The target is a RidA family protein.

Target sequence: MNQSTTTETANLIEVRTEDAPAPVGPYSQAIRIHPGQGEASGGLVFVSGQIPLDPKTAKLVVGEIEDETRQVLANLKAVLEASGASLASVVKATVYLTDMSLFPRVNAIYAEAFDSDPAPARATVEVSALPLGAHVEIDAIARC

Starting binder sequence: RSAEFAEKFTGLTPEQIDAIEALFENARAEYALYLAGQGIYSEELLDELMERAEEELPPDATPWDVQEALKRVVRELISQ

In silico complex, binder last:
């Protein structure tokens, strides 16, 4: 029994998966929304920025920027798939780096993951810091 | 980490206990920023949040149990 809560949060669905890091703050792994009625109308999913945390250990991956980027994309993929989306259905991604000189190395791996045509819209920015000392973070908006 | 902390999680492996500990370390950083954004940050309030959330965890806690405990305790602390 719990409650029928579909009317309390109509059209907003929290996405949860054990295959990506659990959120330990006031946010969700992703929120799926439906702009129309019914499941046939499709929707959008907004995925929280992923840092290179290993979902089993809750610790940052130790290694090169390539190791960090692969973990970020694995986390992003897991949340997207739990949302009914995929890397191929991403329409916008934002890449956050603590050092823009890392961009070519991150981009090479990014390009393998986002190899759809057309490619997603993208921003890439340098920031002063990322959580827990990560060097790369990626968020995404996707069709689901 | 203290033996007292590890002893409460009788349903977890040592690796899982380490992960719970890491989650609390990550949560401490995140909730410090959150409380500051609410205008109520203090080290004492942050310590209380972490301690009360830890006290609520079952012996076989999952990462999601940690998240739910933190959410509930922070709501209680802000509403008081």
């Amino acid at each position: 029994m719990n409650q029928s809560t579909t009317t309390e949060t109509a059209n907003l669905i929290e996405v949860r998966t054990e295959d990506a890091p659990a959120p330990v703050g006031p946010y969700s792994q992703a929120i799926r929304i439906h702009p129309g009625q019914g499941e046939a109308s499709g929707g959008l999913v907004f995925v929280s920025g992923q840092i290179p945390l290993d979902p089993k250990t809750a610790k940052l991956v130790v290694g090169e920027i390539e190791d960090e980027t692969r973990q970020v994309l694995a986390n992003l993929k897991a949340v997207l798939e739990a949302s009914g989306a995929s890397l191929a259905s991403v329409v916008k991604a934002t890449v956050y780096l603590t050092d823009m000189s890392l961009f070519p190395r991150v981009n090479a791996i990014y390009a393998e993951a986002f190899d759809s045509d057309p490619a997603p819209a993208r921003a890439t920015v340098e920031v002063s810091a990322l959580p827990l000392g990560a060097h790369v973070e990626i968020d995404a908006i996707a069709r689901c | 980490r203290s033996a007292e902390f590890a002893e409460k999680f009788t349903g977890l492996t040592p690796e899982q206990i380490d992960a719970i500990e890491a989650l609390f370390e990550n949560a401490r950083a995140e909730y410090a920023l959150y409380l500051a954004g609410q205008g109520i940050y203090s080290e004492e309030l942050l310590d209380e949040l972490m301690e009360r959330a830890e006290e609520e965890l079952p012996p076989d806690a999952t990462p999601w149990d940690v998240q739910e405990a933190l959410k509930r305790v922070v709501r209680e602390l802000i509403s008081q």

All structures and binding outcomes here come from computed predictions of the interface, and none was measured.

## Candidate 1: A22M

A22M left predicted affinity essentially unchanged. The alanine, in binder helix 2, lay against target A58 and K59, and the longer methionine found only the same partners. The starting design was kept.

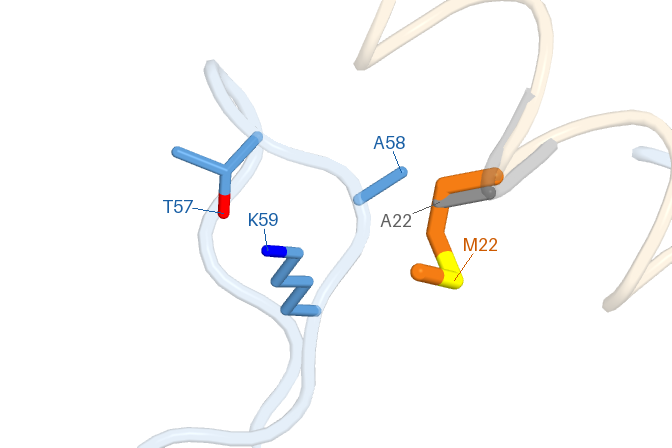
Binder A22M beside target T57, A58 and K59, with the old side chain gray, the new one orange and target residues blue. Dashes in these pictures mark polar contacts in a single prediction; the text goes by what most predictions agree on, which may be fewer bonds.

## Candidate 2: E30I, Q67S, K71Q

With E30I, Q67S and K71Q, the modelled interaction got stronger. In helix 2, E30 had rested along target V24, G25 and P26; isoleucine met V24 and L132, a natural match for a hydrophobic side chain. In helix 4, S67 added a hydrogen bond to the backbone of target P23. K71 had sat near the like charge of target R16, whereas the neutral Q71 hydrogen-bonded to the backbone of target G25 and Y27. Binder Y31 also gained a hydrogen bond to that G25 backbone. Any of these could have helped, and together the changes became the best design so far.

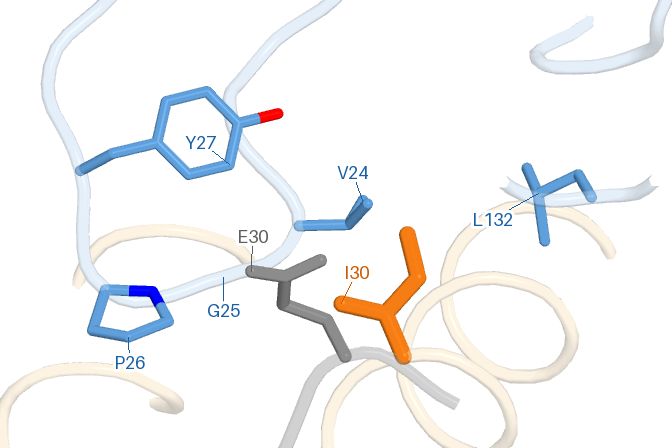
Binder E30I with target V24, G25, P26, Y27 and L132.

## Candidate 3: A22L, S67H, E68A

Combining A22L, S67H and E68A gave a far poorer predicted binder. Leucine kept the alanine's partners, but H67 lost the hydrogen bond to target P23, and A68 gave up the salt bridge to target R16. Binder Y31 and Q71 also lost their hydrogen bonds to target G25. These polar losses probably explained the drop, and the changes were discarded.

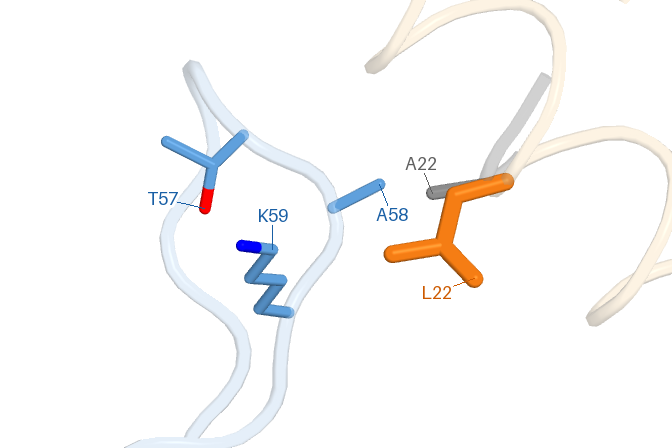
Binder A22L beside target T57, A58 and K59.

## Candidate 4: Y31T, T62R, Q71N

Y31T, T62R and Q71N made little difference to predicted affinity. Threonine lost the tyrosine's hold on target V24 through P26, and the shorter N71 only grazed that loop, without the glutamine's hydrogen bonds. Meanwhile R62, in a binder loop, formed a salt bridge with target E18, which threonine had only brushed. That gain may have offset the losses. Candidate 2 remained the best design so far.

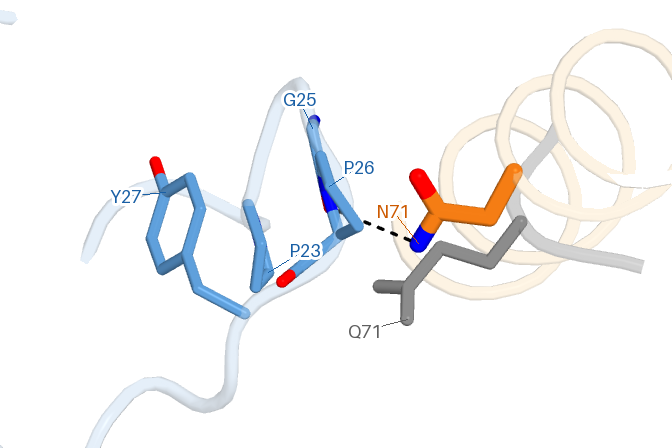
Binder Q71N with target P23, G25, P26 and Y27.

## Candidate 5: L23H

L23H alone increased predicted affinity. The leucine in helix 2 had leaned on target A58. Histidine instead lay against target A22 and V24 and hydrogen-bonded to the backbone of P23. A compact ring with a hydrogen-bond donor seemed well suited to this exposed backbone, and the change was carried forward.

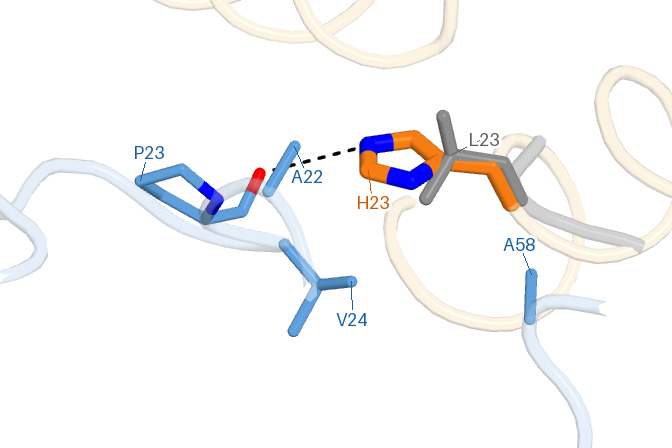
Binder L23H among target A22, P23, V24 and A58.

## Candidate 6: A22F, N26K, Q71P

After A22F, N26K and Q71P, the modelled interaction was much weaker. The binder could not be placed reliably, so no new contacts could be read. N26 had hydrogen-bonded to the backbone of target A58 while touching V24 and L132, and Q71 had bonded to target G25 and Y27. Replacing both was a plausible cause, and proline may also have distorted helix 4. Candidate 5 stayed in place.

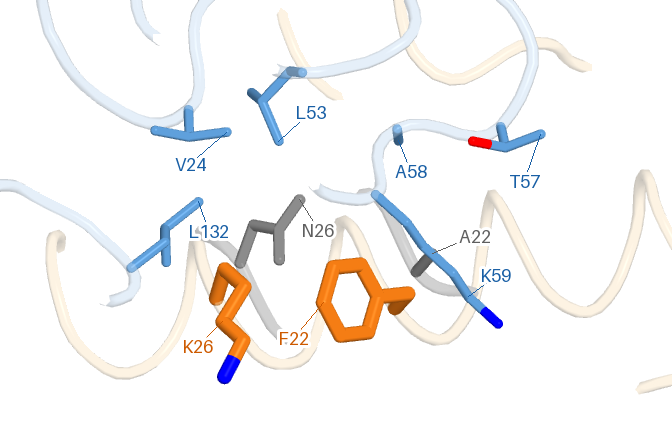
Binder N26K and A22F with target V24, L53, T57, A58, K59 and L132.

## Candidate 7: A22G, N26I, A27F

Predicted affinity fell sharply with A22G, N26I and A27F. Again there was no trustworthy binding arrangement. Isoleucine could not supply N26's side-chain hydrogen bond, glycine removed the methyl group facing target A58 and K59, and phenylalanine added bulk near target V24. Their effects could not be separated, and none was retained.

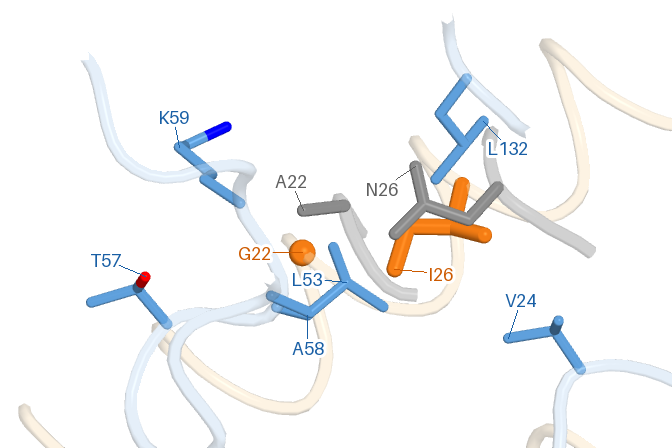
Binder N26I and A22G with target V24, L53, T57, A58, K59 and L132.

## Candidate 8: A27F, S67Y, Q71M

A27F, S67Y and Q71M produced a poorer predicted binder. F27 covered target V24 and G25, but binder H23 and N26 lost touch with V24. Y67 hydrogen-bonded to the backbone of target Y27 instead of P23. M71 stayed against the loop without the glutamine's hydrogen bonds, and binder Y31 lost its bond to target G25. The larger side chains may have disturbed a close fit, and they were dropped.

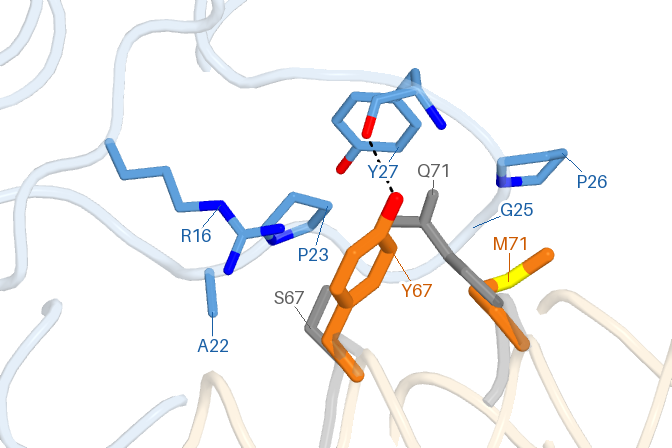
Binder Q71M and S67Y with target R16, A22, P23, G25, P26 and Y27.

## Candidate 9: W64N

The modelled interaction was about as strong with W64N as without it. The tryptophan in helix 4 had spread over target R16, E18, A22, P23 and Q29 and hydrogen-bonded to the backbone of T17. Asparagine covered less but kept that bond, and both it and binder T62 gained hydrogen bonds to target E18. Polar contacts apparently made up for the lost surface. Tryptophan was kept.

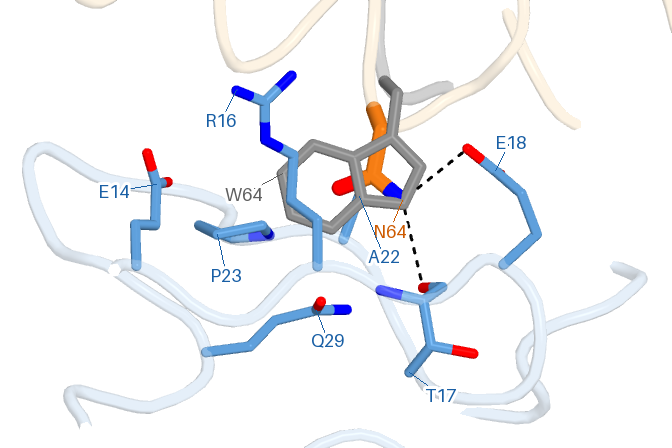
Binder W64N with target E14, R16, T17, E18, A22, P23 and Q29.

## Candidate 10: H23Y

H23Y decreased predicted affinity. Tyrosine preserved the contacts with target A22 and V24 and the backbone hydrogen bond to P23, and even added packing against P23. The contacts therefore did not explain the decline. Histidine stayed.

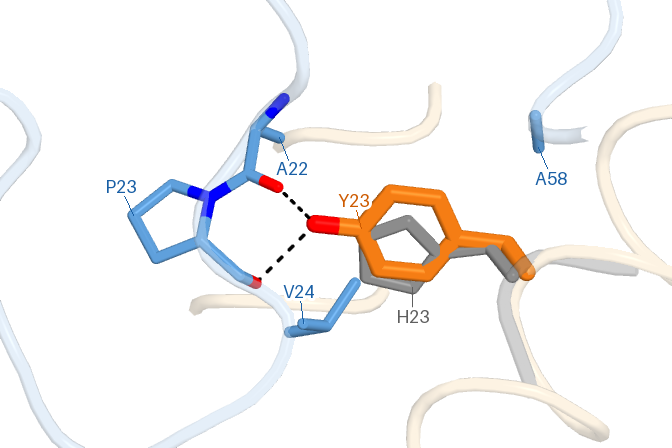
Binder H23Y among target A22, P23, V24 and A58.

## Candidate 11: A22V, E68R, Q71N

The changes A22V, E68R and Q71N weakened the modelled interaction. Valine touched target A58 and K59 as alanine had. R68 found a salt bridge with target E14, but set a positive charge beside target R16, the glutamate's former partner. N71 again lacked the glutamine's hydrogen bonds. Since Q71N had been tolerated in candidate 4, albeit with possible compensation, the charge reversal was a reasonable suspect. The set was rejected.

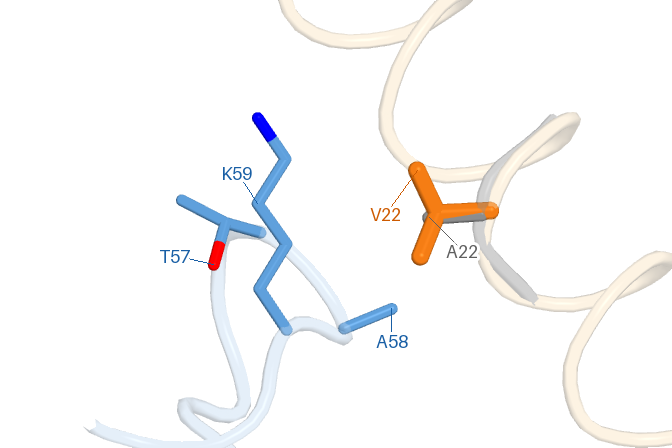
Binder A22V beside target T57, A58 and K59.

## Candidate 12: Y31F, Y34K, W64N

Together, Y31F, Y34K and W64N made a much poorer predicted binder. F31 still lay on target G25 and P26 but, lacking the hydroxyl, lost the hydrogen bond to G25. K34 touched target P26 with a flexible chain in place of an aromatic ring. N64 made the same contacts as when it was tolerated alone, which pointed toward the tyrosine replacements or the combination. Candidate 5 was still the best design so far.

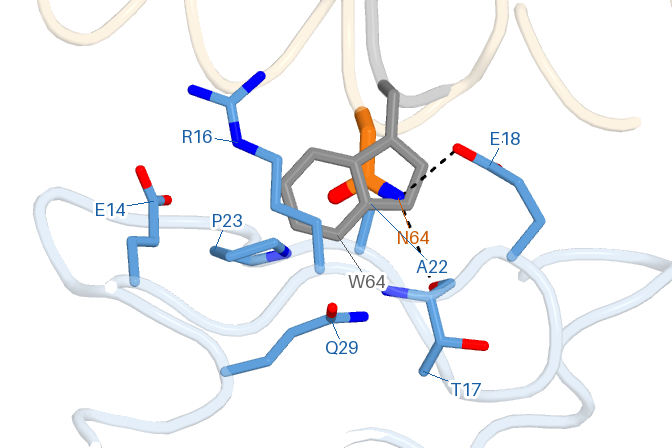
Binder W64N with target E14, R16, T17, E18, A22, P23 and Q29.

## Candidate 13: A19L

Predicted affinity decreased with A19L. The alanine in helix 2 had touched target T57, and leucine reached K56 and A58 as well. However, binder A22 lost target K59, H23 lost target V24, and W64 lost target E18. The added bulk may have nudged the binder out of position, and alanine was retained.

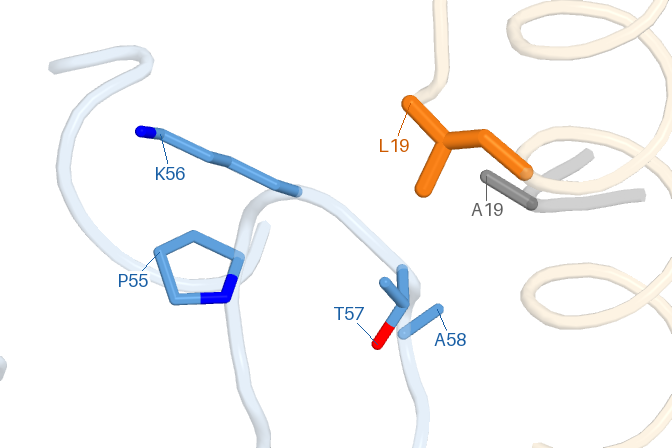
Binder A19L beside target P55, K56, T57 and A58.

## Candidate 14: Y31R, E68R, Q71R

Y31R, E68R and Q71R greatly weakened the modelled interaction. No reliable placement emerged. The original residues had supplied hydrogen bonds to target G25 and Y27 and the salt bridge to target R16. Losing these while concentrating positive charge near R16 was the likely problem, and the arginines were discarded.

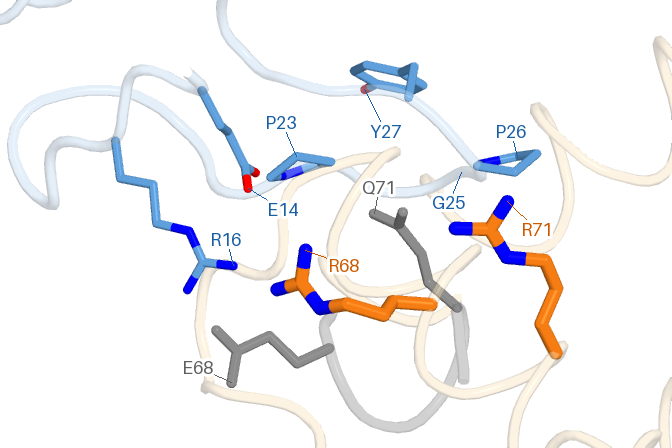
Binder Q71R and E68R laid onto the earlier design's pose, with target E14, R16, P23, G25, P26 and Y27.

## Candidate 15: A27S, P63L, E68D

A27S, P63L and E68D yielded a better predicted binder. S27 settled against target V24, which alanine had only grazed. In helix 4, proline had just brushed target A22, and leucine extended that light contact to P55, K56 and A58. D68 kept the salt bridge to target R16, though without the glutamate's packing. These modest differences did not single out a cause. This became the best design so far.

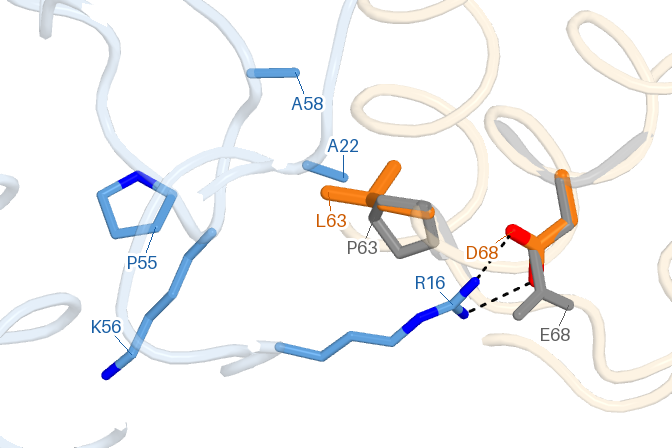
Binder P63L and E68D with target R16, A22, P55, K56 and A58.

## Candidate 16: I30L, Y31L, L63F

With I30L, Y31L and L63F, predicted affinity went down. L30 added target P131 to its contacts, and F63 sat more firmly on target K56 and A58. But L31 lost the tyrosine's hold on target G25 and P26, binder Y34 left target P26, and binder H23 lost its hydrogen bond to target P23. The new hydrophobic contacts seemingly could not repay a looser grip on the loop, and the changes were not kept.

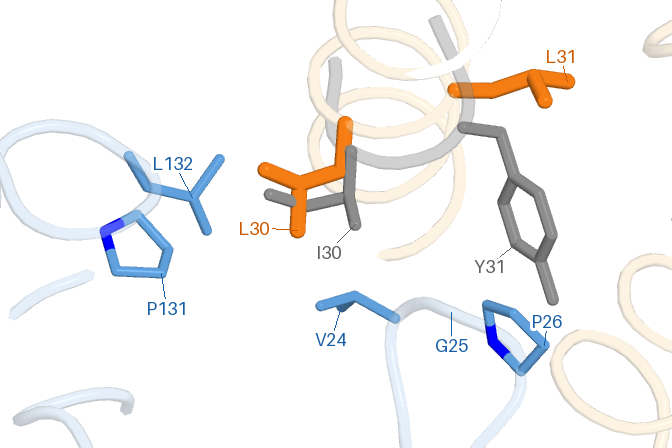
Binder I30L and Y31L with target V24, G25, P26, P131 and L132.

## What the predictions favor

Candidate 15 was the best design overall and a far better predicted binder than the start, with a confidently modelled interface. It carried L23H, A27S, E30I, P63L, Q67S, E68D and K71Q.

Final binder sequence: RSAEFAEKFTGLTPEQIDAIEAHFENSRAIYALYLAGQGIYSEELLDELMERAEEELPPDATLWDVSDALQRVVRELISQ

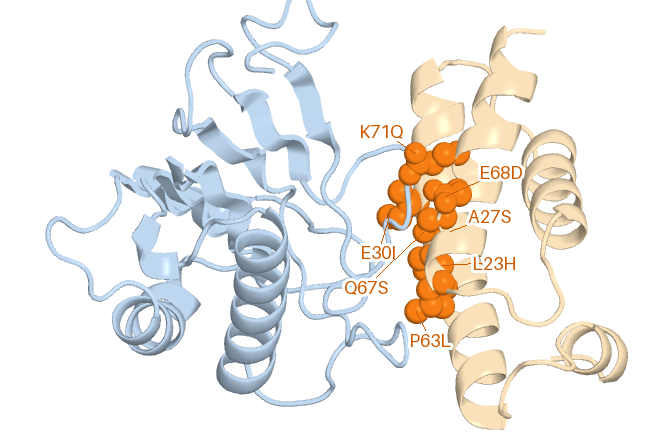
The final complex, with the target pale blue, the binder pale orange and side chains that differ from the start as orange spheres.

The predictions favored hydrogen-bond donors along the backbone of the target's P23 to Y27 loop: binder H23 and S67 for P23, Y31 for G25, and Q71 for G25 and Y27. Histidine at 23 had the most direct support, outperforming both leucine and tyrosine in single changes. Binder N26 added a hydrogen bond to target A58, and both candidates that replaced it, each with other changes, fared far worse.

Around these polar contacts, the favored design set a hydrophobic I30 against target V24 and L132, a small S27 against V24, and Y31 and Y34 against P26. Acidic D68 and D18 paired with target R16 and K59, respectively. Binder position 64 accepted tryptophan or asparagine, both bonding to target T17, and position 22 accepted alanine or methionine.

The predictions argued against bulk at binder position 19 and, less directly, against positive charge near target R16 and trading backbone hydrogen bonds for extra hydrophobic contact.